# Substitutions in a helical minibinder for an Arc family DNA-binding protein

Target, from Acetobacteraceae: MAREDSQFRIRLPAELKDALEEAAAASGSSFNAELTDRLSRSFWPRSETDPDRATEILDKKIRYLQQDYENAQFAIDAIIAAIPKIAAQDFVGAEIRSLLIGRLADLENEKKEIDKKLNLLDFRRSRGM

Starting minibinder, 74 residues: SRERLRRFIEDAIEAARRQGDDRAVRILASVYELFQEADDDEDVEIIGTVYQLLLEIVDPDLASRRASRFLEDQ

Computed backbone of the complex, before any changes:
Amino acid sequence: MAREDSQFRIRLPAELKDALEEAAAASGSSFNAELTDRLSRSFWPRSETDPDRATEILDKKIRYLQQDYENAQFAIDAIIAAIPKIAAQDFVGAEIRSLLIGRLADLENEKKEIDKKLNLLDFRRSRGM
Amino acid sequence: SRERLRRFIEDAIEAARRQGDDRAVRILASVYELFQEADDDEDVEIIGTVYQLLLEIVDPDLASRRASRFLEDQ
């Protein structure tokens, strides 16, 4: 789904990037979903009561969160696969193992937070909000 | 690809050496050794993911710059 969209490169002023990141966090959406929504509203303004637009916005937010979840899971799987390859090497390997285990805990927490957001958005979608 | 990952790891090690960050050099050099021993594409992909995760810990500024260049793929 997201892979059918066009891809391109842009540079953003730091202040604008920060504002978009904060807005995405506040609305429970990914950076890309927030940027796309704001650009779309700039070109194609719509009523907040338009049910087809509201559904489209929610569907995009859900898709980007699902992608974030899958990316976190991929990183978890990579850590789990890598730890046995590292553990037998040396003292530095023990430090790397410790760092990766800490990151694993962070990624599991990230998945839990994404699940909470997905549950809320699924609830909103089922109510036509 | 394998050659692109090799350059990324080598550049990160060089950056850490210029900053005098001995801890970062040791960690990244260990990842480089794993990369040199990797024989198939799956191992290279795993090592690339581990490299990125460790880079985020040892050199967050460099990791952020590479993430910014990747924005167009989303």

The site is a largely helical surface of the target. Phe74, Ala75, Ala78, Ile79, Ala81 and Ala82 form one nonpolar stretch, and Val92, Ile96, Leu99 and Leu100 another, with the charged Lys85, Glu95 and Arg103 alongside. The binder meets it with helices 2 and 3. All structures and binding changes here are computed, not measured.

## Round 1: D43E

Versus the starting sequence, D43E is predicted to be the stronger binder. Binder Asp43, in helix 3, forms a salt bridge with target Lys85, and Glu43 preserves it, perhaps more comfortably given its extra methylene. Binder Arg23 also settles against target Glu95. The variant becomes the parent sequence, on which further substitutions are made.

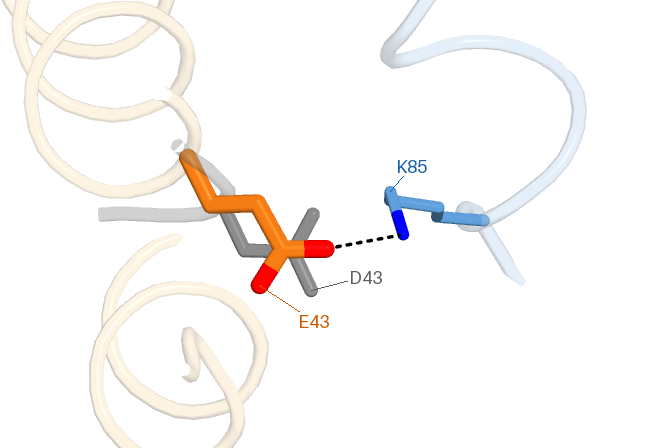
D43E beside Lys85, with the old side chain gray, the new one orange and target residues blue. Dashes in these pictures mark polar contacts in a single prediction; the text counts only contacts that most of the models share.

## Round 2: R26E

Relative to the parent sequence, R26E is expected to bind far worse. Binder Arg26, in helix 2, rests against target Val92, whereas the variant cannot be placed reliably. Glutamate offers a shorter aliphatic stem and may be repelled by target Glu95. Arg26 stays.

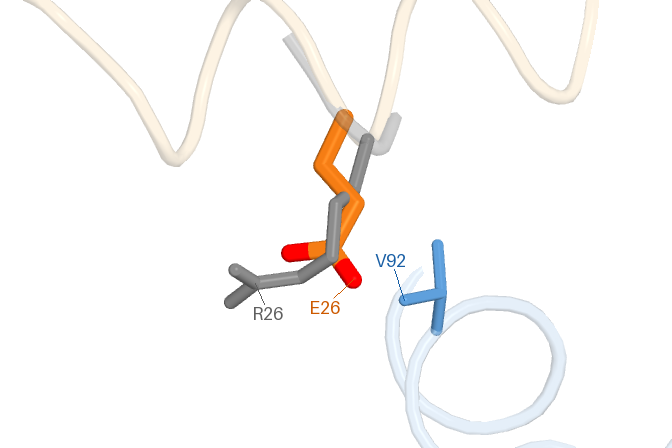
R26E with target Val92.

## Round 3: R23I

With R23I in place, predicted binding falls sharply. Binder Arg23, also in helix 2, lies against target Glu95 and pairs with its charge. Isoleucine cannot make that salt bridge, which may be why no dependable complex emerges.

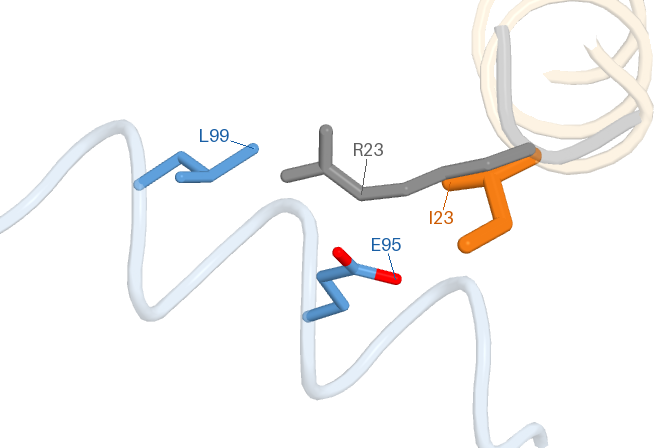
R23I laid onto the earlier design's pose, with target Glu95 and Leu99.

## Round 4: L34D

The L34D variant is modelled as a much weaker binder than the parent sequence. Binder Leu34, in helix 2, leans on target Lys85. Aspartate might seem a natural partner for lysine, yet the binding mode becomes uncertain, suggesting that nonpolar contact suits this position better.

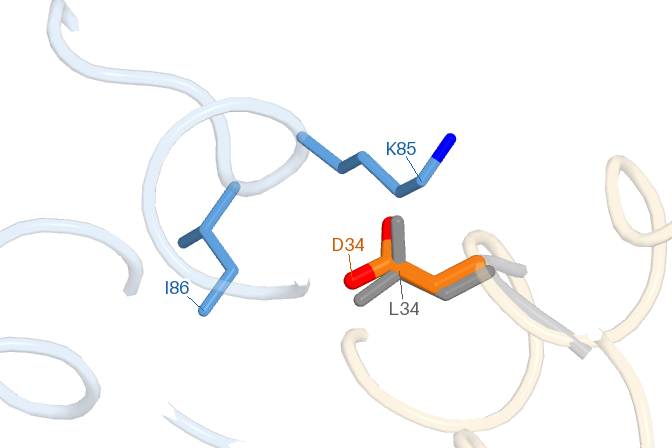
L34D laid onto the earlier design's pose, with target Lys85 and Ile86.

## Round 5: L54V

L54V is predicted to bind far worse than the parent sequence. From helix 3, binder Leu54 nestles among target Ile96, Leu99 and Leu100. Valine yields no convincing arrangement, plausibly because it is too short to fill the space and less favorable in a helix.

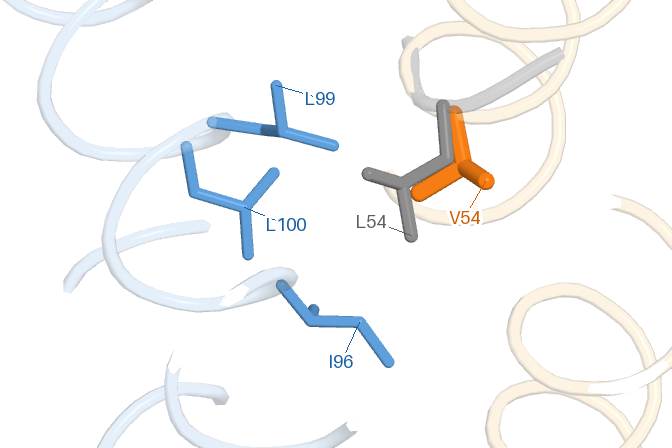
L54V laid onto the earlier design's pose, with target Ile96, Leu99 and Leu100.

## Round 6: L54Y

With L54Y, predicted binding drops steeply. Again the model finds no reliable replacement for leucine's fit against target Ile96, Leu99 and Leu100. Since smaller and larger side chains both fare badly, this patch seems to select for shape, and Leu54 remains.

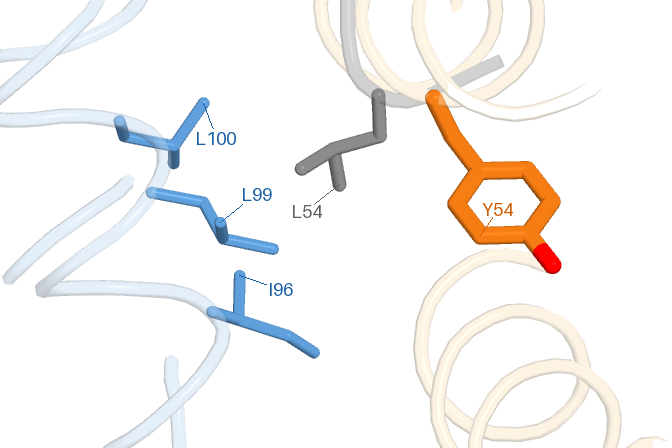
L54Y laid onto the earlier design's pose, with target Ile96, Leu99 and Leu100.

## Round 7: R23N/E45W

Versus the parent sequence, R23N/E45W is expected to be much the weaker binder, and its placement is unresolved. Asparagine removes the charge that pairs with target Glu95, while tryptophan adds bulk where binder Glu45, in helix 3, meets target Phe74. Losing Arg23 could suffice, judging by R23I, but the effects cannot be separated.

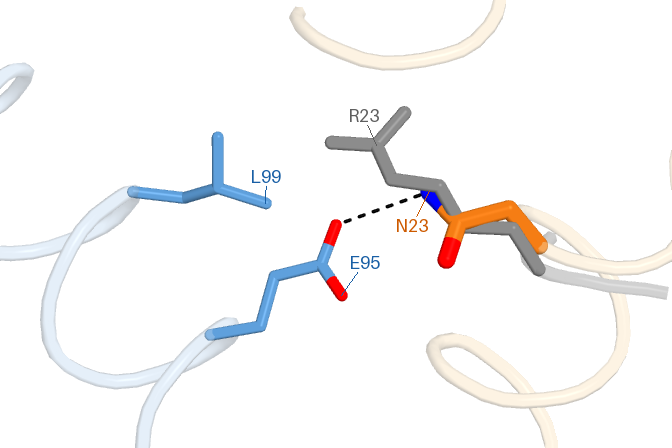
R23N with target Glu95 and Leu99.

## Round 8: A12T

Relative to the parent sequence, A12T is predicted to bind better. Neither alanine nor threonine at this helix 1 position holds a contact with the target. Binder Ile46 gains contact with target Ala82, and binder Leu53 with target Ala75, while binder Arg23 and Leu34 ease away from Glu95 and Lys85. The effect is presumably indirect, and Thr12 is carried forward.

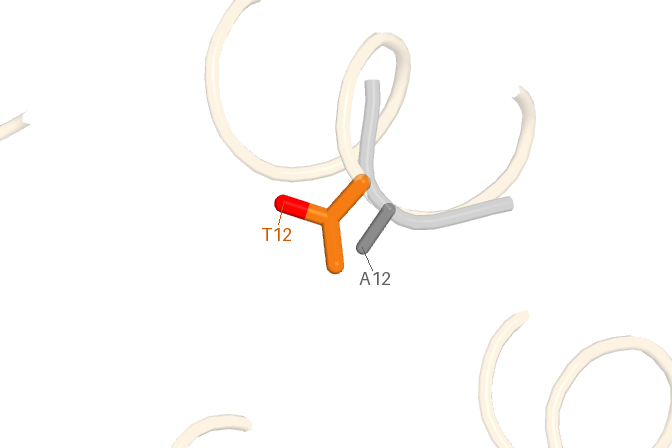
A12T, with the old binder laid onto the new pose and no target residue near enough to draw.

## Round 9: V31I/L53D

With V31I/L53D in place, predicted binding falls. In helix 2, binder Val31 only grazes target Ile96, and isoleucine makes fuller contact. In helix 3, Asp53 trades leucine's contacts with target Ala75 and Ile79 for a salt bridge to Arg103. Stripping water from a carboxylate beside a nonpolar surface may be costly, but either substitution could be responsible. Neither is kept.

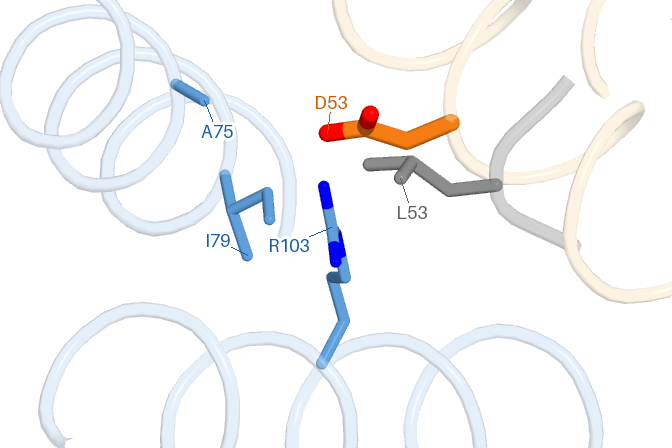
L53D with target Ala75, Ile79 and Arg103.

## Round 10: V50A

The V50A variant is computed to be a far weaker binder than the parent sequence. Binder Val50, in the middle of helix 3, touches target Leu100. Alanine likely leaves a cavity in the heart of the interface, and the complex is no longer well defined.

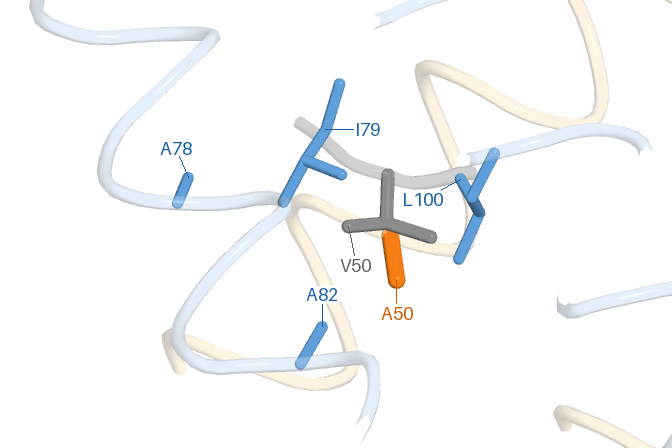
V50A with target Ala78, Ile79, Ala82 and Leu100.

## Round 11: I27T

Compared with the parent sequence, I27T is expected to bind much worse. Binder Ile27, in helix 2, covers target Ile96, and with threonine the docking becomes doubtful. Threonine keeps the branching but is smaller and polar, so the loss of nonpolar surface is a likely cause.

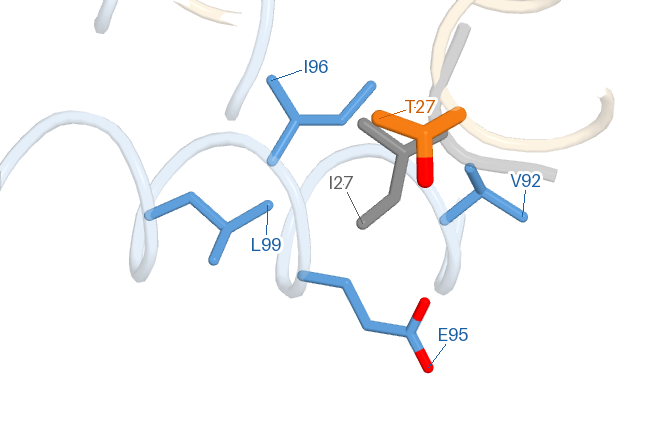
I27T with target Val92, Glu95, Ile96 and Leu99.

## Round 12: E33R/L53N

With E33R/L53N, predicted binding rises. Binder position 33, in helix 2, makes no lasting target contact as either residue. Asn53 gives up leucine's contacts with target Ala75 and Ile79 to lie against Arg103 and hydrogen-bond to it. Binder Val50 reaches target Ile79 and binder Glu56 pairs with Arg103, although binder Ile46 loses target Ala82.

A neutral amide may be easier to accommodate here than aspartate, but each came with a different second substitution, so the credit is unassigned. Both Arg33 and Asn53 enter the parent sequence.

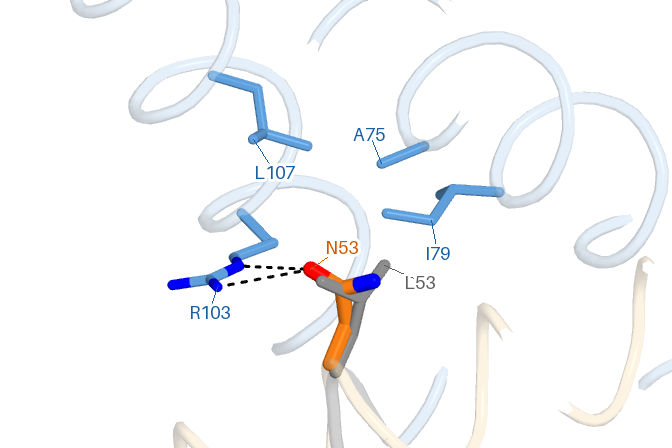
L53N with target Ala75, Ile79, Arg103 and Leu107.

## Round 13: I27Y

Versus the parent sequence, I27Y is predicted to be about as good a binder. Binder Ile27 now contacts target Glu95 and Ile96; tyrosine extends this to Val92 and Leu99 and hydrogen-bonds to Glu95. Binder Ser30 also forms hydrogen bonds with target Gln89. However, the Arg23 salt bridge disappears, and binder Ile46 and Leu54 lose target Ala81 and Leu99, respectively. Gains and losses appear to cancel, and Ile27 stays.

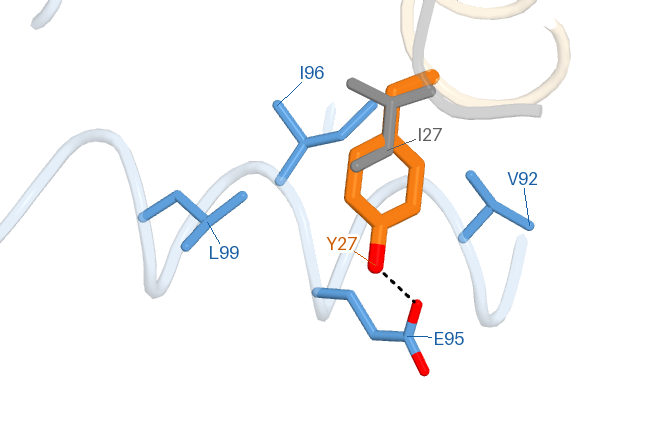
I27Y with target Val92, Glu95, Ile96 and Leu99.

## Round 14: F8Y/E56S

F8Y/E56S is expected to bind far worse than the parent sequence. Binder position 8, in helix 1, does not engage the target with either ring. Binder Glu56, in helix 3, lies along target Arg103 in a salt bridge, whereas serine scarcely reaches it. Binder Arg26 and Ile46 also lose target Val92 and Ala81. The missing charge pair is the obvious suspect, though Tyr8 could disturb the binder's fold.

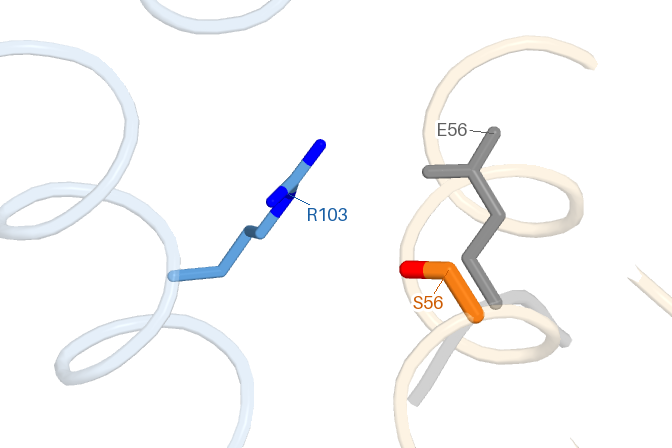
E56S with target Arg103.

## Round 15: R18A

With R18A in place, predicted binding stays about level. This helix 1 position has no persistent target contact before or after, consistent with a side chain that contributes little. The parent sequence keeps Arg18.

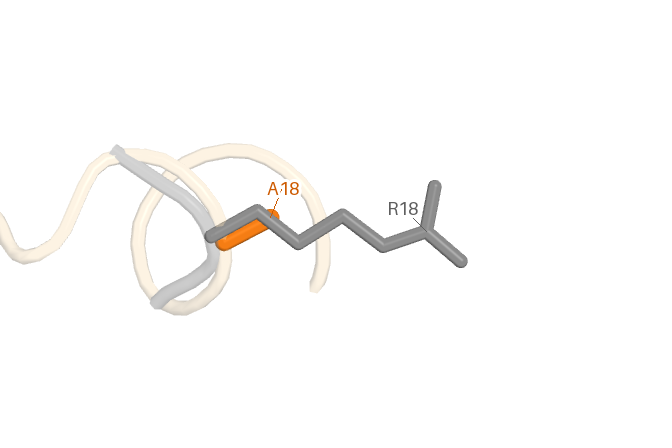
R18A, with no target residue near enough to draw.

## Round 16: Y51L

The Y51L variant is modelled as a weaker binder than the parent sequence. Binder position 51 is in helix 3, but neither residue maintains contact with the target, so the contacts offer no explanation. Tyr51, which may support the binder's own structure, is retained.

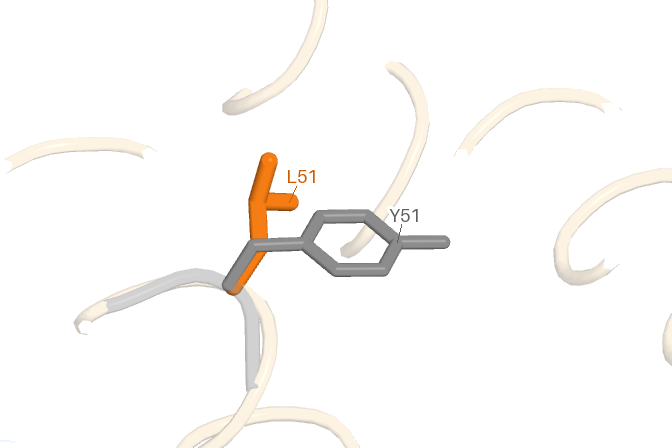
Y51L, with the old binder laid onto the new pose and no target residue near enough to draw.

## Round 17: V50W

Relative to the parent sequence, V50W is predicted to bind far worse. Binder Val50 now sits against target Ile79, Ala82 and Leu100, and the tryptophan variant has no trustworthy bound arrangement. The indole is presumably too large for a space that alanine underfills.

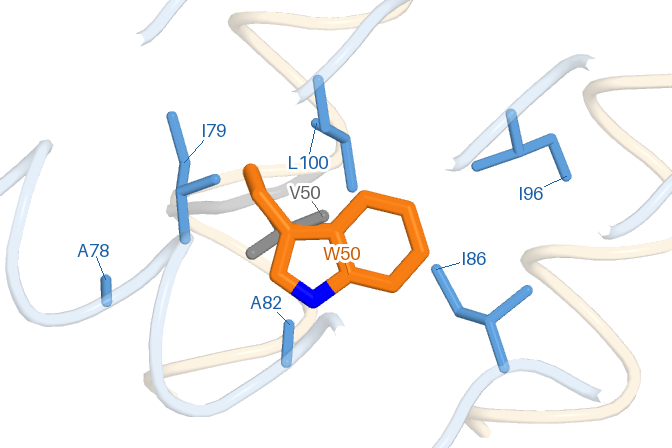
V50W with target Ala78, Ile79, Ala82, Ile86, Ile96 and Leu100.

## The resulting design

The best design carries A12T/E33R/D43E/L53N. It is predicted to bind far better than the starting sequence, with a confidently modelled interface.

Final sequence: SRERLRRFIEDTIEAARRQGDDRAVRILASVYRLFQEADDDEEVEIIGTVYQNLLEIVDPDLASRRASRFLEDQ

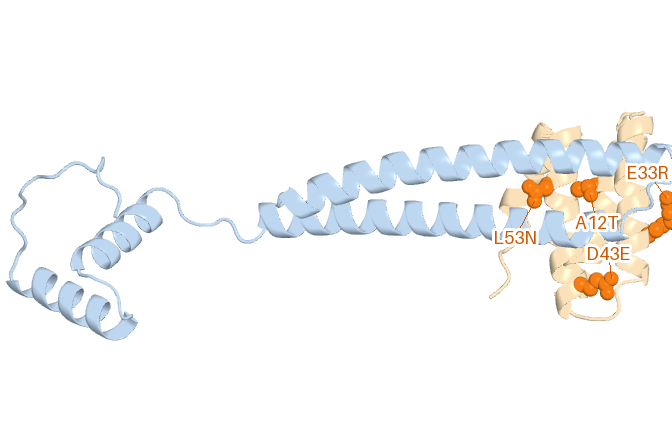
The final complex, target pale blue and binder pale orange, with side chains that differ from the start as orange spheres.

## What this target wants

The predictions favor a closely fitted nonpolar center: binder Val50 against target Ile79, Ala82 and Leu100, and binder Leu54 against Ile96, Leu99 and Leu100. Binder position 27 needs substantial nonpolar surface over target Ile96, from isoleucine or tyrosine. Binder Glu45, Ile46 and Thr49 cover the stretch from Phe74 to Ala81, and Ile57 meets Leu99 and Arg103, though none was varied alone.

Around this center, they favor complementary charges: binder Arg23 for target Glu95, Glu43 for Lys85, and Glu56, accompanied by the neutral Asn53, for Arg103. Binder Arg26 is preferred over target Val92. Away from the contacts, Thr12 and Tyr51 are worth keeping.

The models argue against shrinking or enlarging binder residues 50 and 54, placing a small polar side chain at 27, introducing acids at 26 or 34, and removing the charge at 23 or, less certainly, 56. An added salt bridge or hydrogen bond does not guarantee better predicted binding when existing contacts are lost with it.